Side-chain changes in a nanobody designed against a DUF7674 protein

The target, a DUF7674 domain-containing protein from Bacteroidota, had this sequence: MNDFEKLDIFISKIVKDKLYEMVPEYSYYENEETGIYFFMNEFTSALIDEIEQSQSNKFIDNSFEFINSLGESHNLEIVNIVKVGVLEILYTSEKLKREKIEELLSEKLKPIFRSFSKYYY

The starting binder, a 120-residue nanobody, had this sequence: QVQLQESGGGLVQPGGSLRLSCAASGSTKIFHAMGWYRQDPGKGRELVALISKFGVAYYAGSVKGRFTISRDNAKNTVYLEMSSLKPEDTAVYYCNARLRLGPVKQLSFWGQGTQVTVSS

Folding the sequences together gives this model.
């Protein structure tokens, strides 16, 4: 395992640990390693389903607090995990209203989220 | 009730190709993840590939570059394109589908398995 692979594993652990700390309402079946982007896709899927079914709840509120906290990171790999693993999925979901999602995002993440308009209608 | 029906297994020579399919019935919801596991006799079941409902795939290192997972959400079907098959790929391949009912609650479903044999 080279130094880049070790760093990727470490960054993935930081993101996963932070999710479980900030969003105790979430669980994920992880008896084998599946990579951080698949992991974040599973989380985002659960979030989309909850937003579609309800107004606000603790899981939704904590999920956006978690997402926004990752957006404050100075680590560009962590910000990219949020951009690709979460924000792009939220932007392209036909179940969600983009304007409502944007209102829940931090000022740092809003321009990243809006940038998807260059690639999607 | 959810049922998973696998197909496409068989006997092939080394270097050959197979396409596995798994169709799910009995659910009106899209599975949040579908994939394939395999099992050698006398060993535990190992993950081969998973794909999220958004199309993000994960592959075990032993199959990267040779296998491609895909899914059709409208048909609740997952596929595994297997190429450059080796004798080490010989196993029973099990379809797995995961249904999320909430942030905590999820269900896992399994097919009955399909045999893949790679031999001269």
């Amino acid at each position: 395992m080279n130094d880049f692979e070790k760093l990727d594993i470490f960054i993935s652990k930081i993101v996963k640990d932070k999710l479980y700390e900030m969003v105790p309402e979430y669980s994920y079946y992880e008896n084998e390693e599946t990579g951080i982007y698949f992991f974040m896709n599973e989380f985002t899927s659960a979030l989309i389903d909850e937003i579609e079914q309800s107004q606000s709840n603790k899981f939704i509120d904590n999920s956006f607090e978690f997402i926004n906290s990752l957006g404050e990171s100075h680590n560009l790999e962590i910000v990219n995990i949020v951009k690709v693993g979460v924000l792009e999925i939220l932007y392209t979901s036909e179940k969600l209203k983009r304007e409502k999602i944007e209102e829940l995002l931090s000022e740092k993440l809003k321009p990243i989220f809006r940038s998807f308009s260059k690639y999607y209608y | 009730q959810v049922q998973l029906q696998e197909s496409g297994g068989g006997l092939v020579q080394p270097g050959g190709s197979l396409r596995l399919s798994c169709a799910a019935s009995g659910s009106t919801k899209i599975f949040h993840a579908m994939g394939w596991y395999r099992q050698d006799p006398g060993k535990g079941r190992e993950l081969v590939a998973l794909i999220s409902k958004f199309g993000v795939a994960y592959y075990a290192g032993s199959v990267k570059g040779r296998f491609t997972i895909s899914r059709d959400n409208a048909k609740n079907t997952v596929y595994l394109e297997m190429s450059s098959l080796k004798p080490e790929d010989t196993a029973v391949y099990y379809c797995n589908a995961r249904l999320r009912l909430g942030p905590v609650k999820q269900l896992s479903f399994w097919g009955q398995g399909t045999q893949v044999t790679v031999s001269s």

The site combined a helical surface, including target residues F38, N41, E42, S45 and D49, with a loop region running from P24 to G35. The binder's CDR2 lay along the helical surface, with CDR1 near target E42, while CDR3 reached target S27, A46, E50 and F59. Residues are numbered sequentially along each chain, not by an antibody scheme. Every structure and binding outcome here was computed, and none was measured. Each mutant was compared with the parent sequence, meaning the best design up to that point.

The S52A mutant, changed in CDR2, was predicted to perform on par with the parent sequence. Serine had packed against target F38 and N41 and hydrogen-bonded to N41. Alanine kept the packing without the bond, suggesting that the hydroxyl contributed little. Serine was retained.

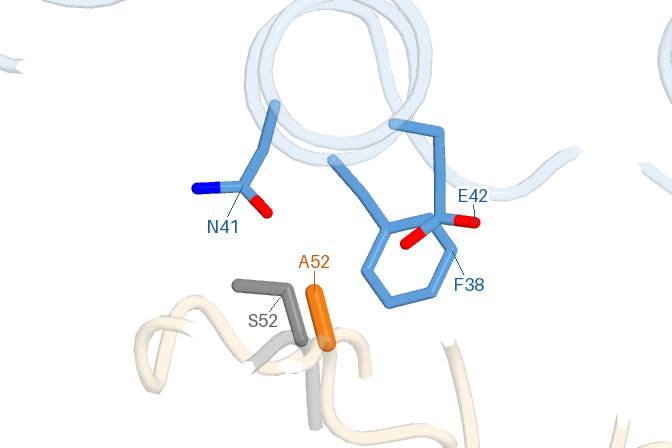
S52A beside target F38, N41 and E42, with the old side chain gray, the new one orange and target residues blue. Here and below, any dashes link polar atoms that lie close in one sampled model; only those that persist from model to model count as bonds in the text.

Introducing H32N into CDR1 increased the binder's predicted affinity. Histidine had both hydrogen-bonded to target E42 and packed against it, whereas asparagine made only the bond. A small amide may have met this carboxylate more comfortably than a ring did. H32N was carried forward.

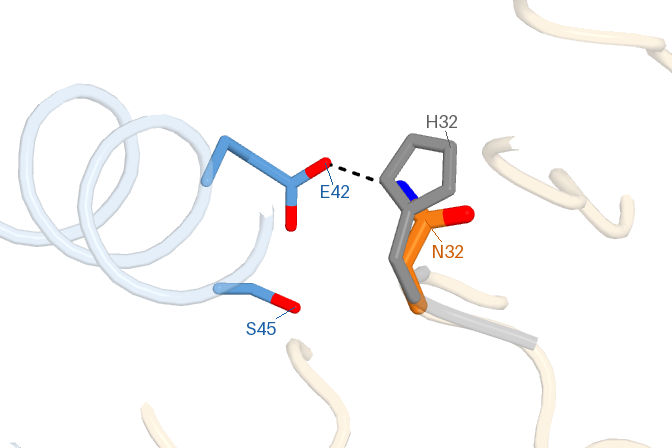
H32N with target E42 and S45.

Carrying S52E, the binder formed a modelled interaction that matched that of the parent sequence. Glutamate preserved the hydrogen bond to target N41 and the contact with F38, and also packed on N41. Elsewhere, CDR3 gained contacts while binder V56 and Y58 lost some, so the effects may have cancelled. Serine stayed.

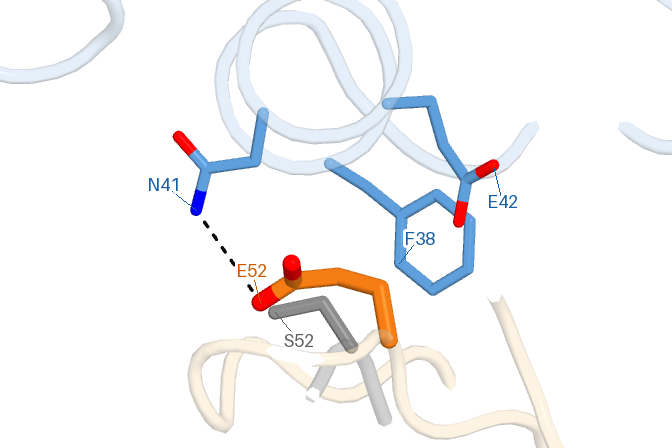
S52E with target F38, N41 and E42.

The N32Y mutant performed worse than the parent sequence in the predictions. Tyrosine kept the hydrogen bond to target E42 and restored packing against it, so lost contacts did not explain the result. Asparagine had now outperformed two ring side chains, hinting that bulk was unwelcome here, and it was kept.

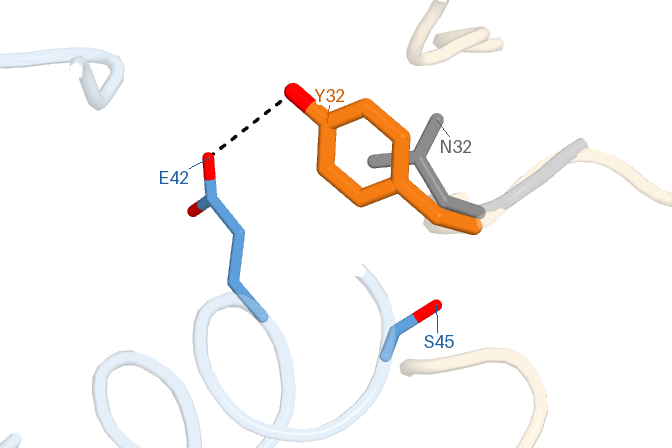
N32Y with target E42 and S45.

Introducing V104R into CDR3 raised the predicted affinity. Valine had rested against target S27, while the longer arginine hydrogen-bonded to the backbone of P24 and packed on E25. A positive hydrogen-bond donor plausibly suited this acidic loop. Binder L47, Y58 and R98 also gained packing, and V104R joined the parent sequence.

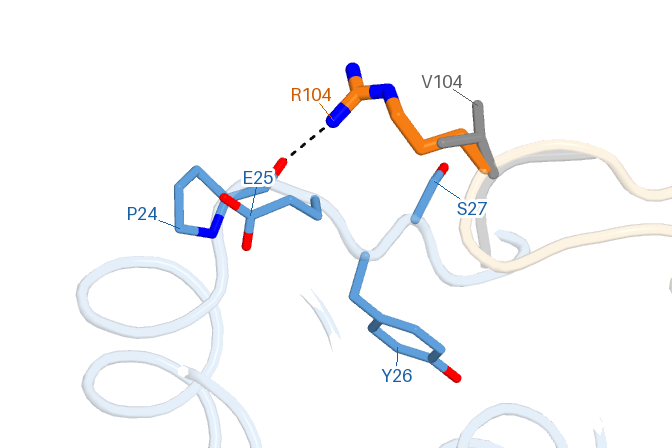
V104R with target P24, E25, Y26 and S27.

With R98K, also in CDR3, the modelled interaction was stronger than that of the parent sequence. Lysine preserved arginine's salt bridge with target E32 and its packing on Y29, and added packing on E32. Nearby, binder R100 and R104 gained contacts with target Y26, and binder Q106 bonded to target S27. The slimmer side chain may have let CDR3 settle against the loop, outweighing losses that included the hydrogen bonds of binder N32 and S52. R98K was carried forward.

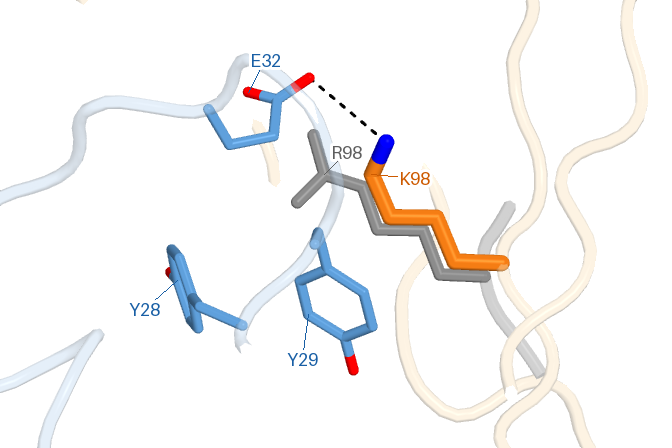
R98K with target Y28, Y29 and E32.

The F54Y mutant, changed in CDR2, was expected to bind about as well as the parent sequence. Both rings packed against target S45, and the added hydroxyl found no hydrogen-bond partner on the target. Phenylalanine remained.

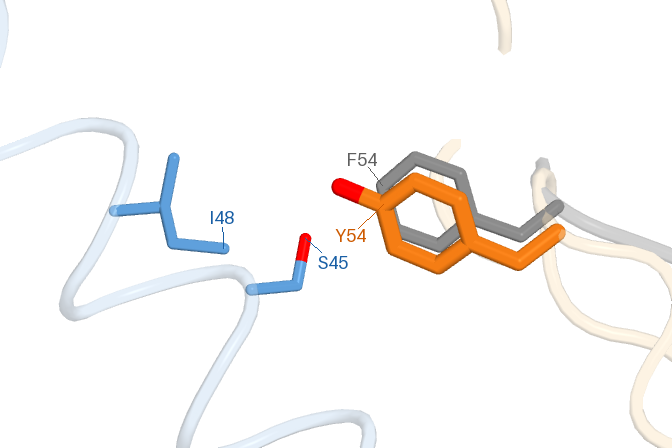
F54Y with target S45 and I48.

Introducing V56I into CDR2 left the predicted affinity essentially unchanged. Valine had only grazed target F38 and N41, whereas isoleucine packed against N41. That extra contact apparently counted for little, and the change was not kept.

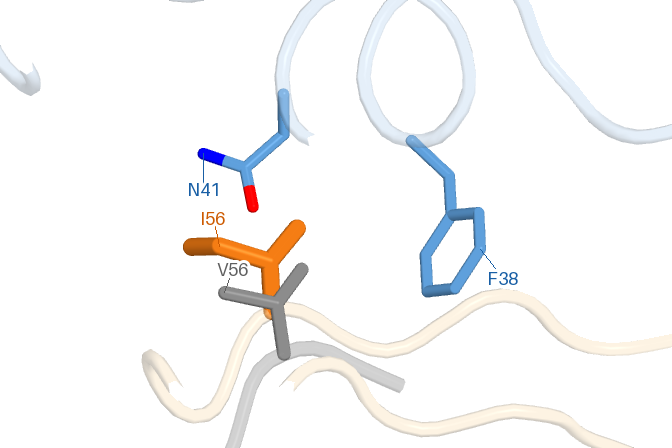
V56I with target F38 and N41.

Carrying both K53R in CDR2 and Q106N in CDR3, the binder was predicted to hold the target more strongly than the parent sequence did. Arginine kept lysine's salt bridge with target D49 and, with its additional donors, hydrogen-bonded to both the side chain and backbone of S45. Like lysine, it lay near the positive charge of target K95. The shorter N106 still packed on target Y29 but gave up glutamine's hydrogen bonds to S27 and Y28. Binder S52 also regained its bond to target N41. The arginine's new bonds offered a plausible explanation, but neither change was tested alone. Both were carried forward.

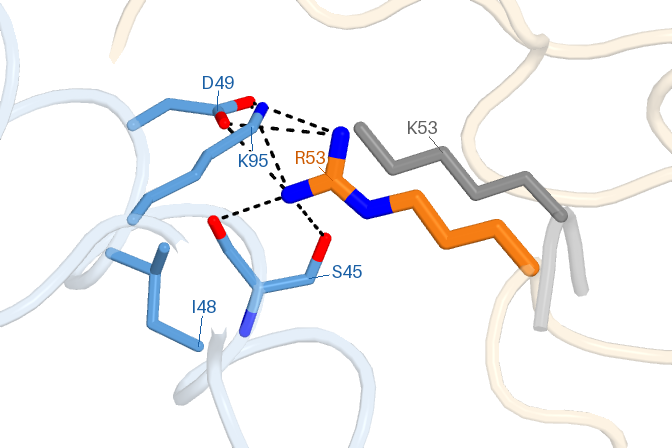
K53R with target S45, I48, D49 and K95.

The double CDR2 mutant with L50M and F54Y was computed to perform worse than the parent sequence. Methionine kept leucine's contact with target F38 and also reached T34, while tyrosine kept the contact with S45 but lost I89. Binder S52 and R53 each lost a hydrogen bond, and V56 lost its packing on target F38. F54Y had been neutral on an earlier parent, which cast suspicion on methionine, although the combination could have been responsible. Neither change was kept.

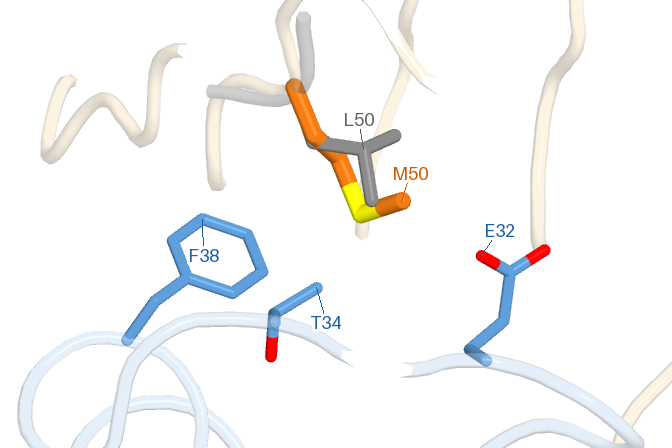
L50M with target E32, T34 and F38.

Introducing Y58F into CDR2 made no clear difference to the predicted affinity. Either ring packed on target T34, G35 and F38, suggesting that the hydroxyl was dispensable. Tyrosine stayed.

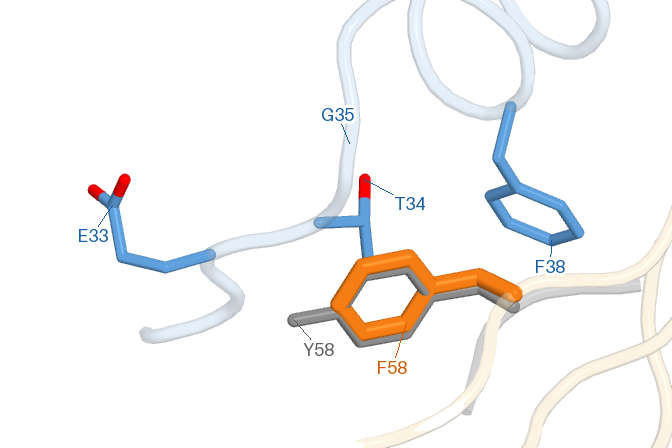
Y58F with target E33, T34, G35 and F38.

With F54L, the modelled interaction matched that of the parent sequence. Phenylalanine had packed on target S45 and I89, but leucine only brushed these residues and N41, and binder R53 lost one bond to S45. The ring seemed to matter less than its contacts implied, though it was retained.

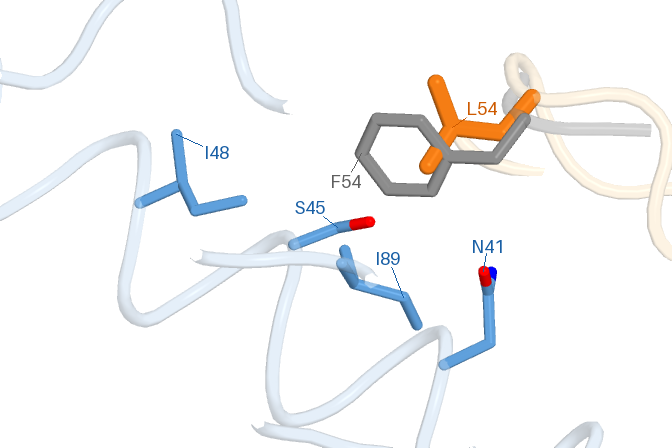
F54L with target N41, S45, I48 and I89.

The F54G mutant was predicted to perform on par with the parent sequence. Glycine made no lasting contact with the target, binder R53 lost its bond to the backbone of target S45, and binder V56 lost its packing on target F38. Tolerating the removal of the whole side chain suggested that position 54 carried little of the interface. The parent sequence stood.

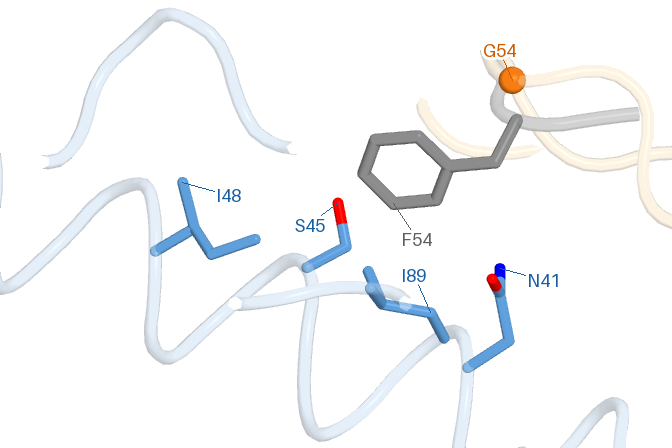
F54G with target N41, S45, I48 and I89.

Introducing A57I into CDR2 left the expected affinity about where it was. Both alanine and isoleucine made only glancing contact with target F38, so the added bulk apparently found nothing to fill. Alanine remained.

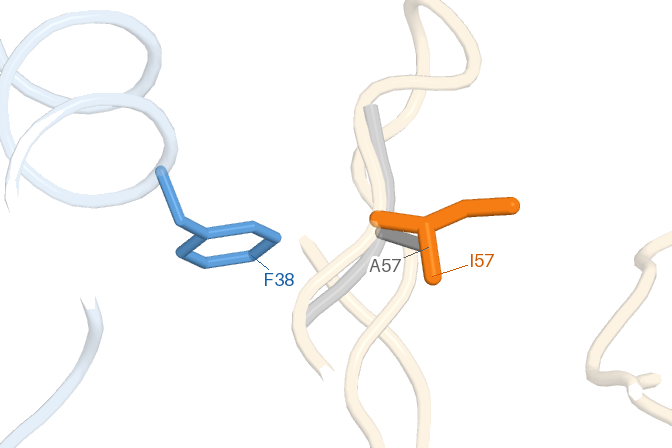
A57I with target F38.

Carrying R53P, the binder formed a weaker modelled interaction than the parent sequence. Proline, which has neither a charge nor a hydrogen-bond donor, lost the salt bridge with target D49 and both bonds to S45, and only skimmed E42 and S45. Binder S52 and V56 lost contacts too, perhaps because proline's rigid ring disturbed CDR2. Relief from the nearby charge of target K95 evidently did not compensate, and arginine was kept.

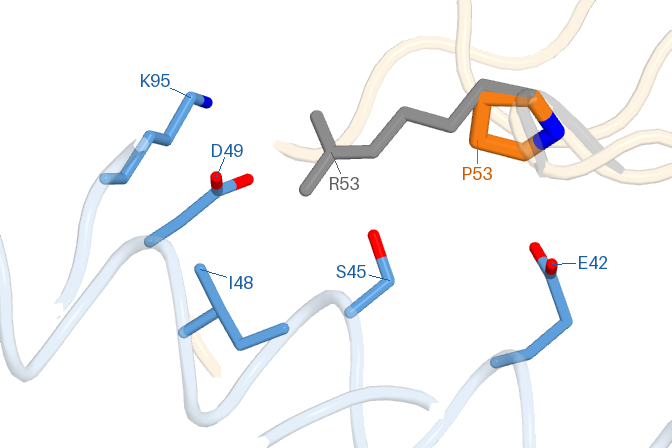
R53P with target E42, S45, I48, D49 and K95.

The best design overall carried H32N, K53R, R98K, V104R and Q106N. It was predicted to bind far better than the starting binder, with a confidently modelled interface, and had this sequence: QVQLQESGGGLVQPGGSLRLSCAASGSTKIFNAMGWYRQDPGKGRELVALISRFGVAYYAGSVKGRFTISRDNAKNTVYLEMSSLKPEDTAVYYCNAKLRLGPRKNLSFWGQGTQVTVSS

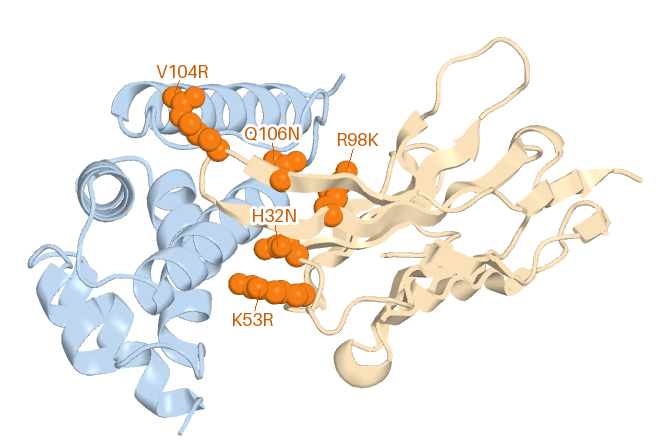
The final complex, with the target pale blue, the binder pale orange and the side chains that differ from the start shown as orange spheres.

For this target, the predictions favored positive side chains at its acidic patches: arginine at binder position 53 for target D49 and S45, lysine at 98 for target E32 and Y29, and arginine at 104 beside target E25. At binder position 32 they favored a small polar asparagine, which in the final model bonded to target S45. Binder L50 and an aromatic ring at 58 covered target F38, while binder Y37, R100 and P103 held the target's loop region, although those three were never varied. Asparagine at 106 was supported only together with R53.

Binder positions 52, 54, 56 and 57 tolerated every single change tried, without predicted gain. The predictions argued against ring side chains at 32, proline at 53, and methionine at 50 combined with tyrosine at 54. Overall, they favored well-placed charges and hydrogen-bond donors over added hydrophobic bulk.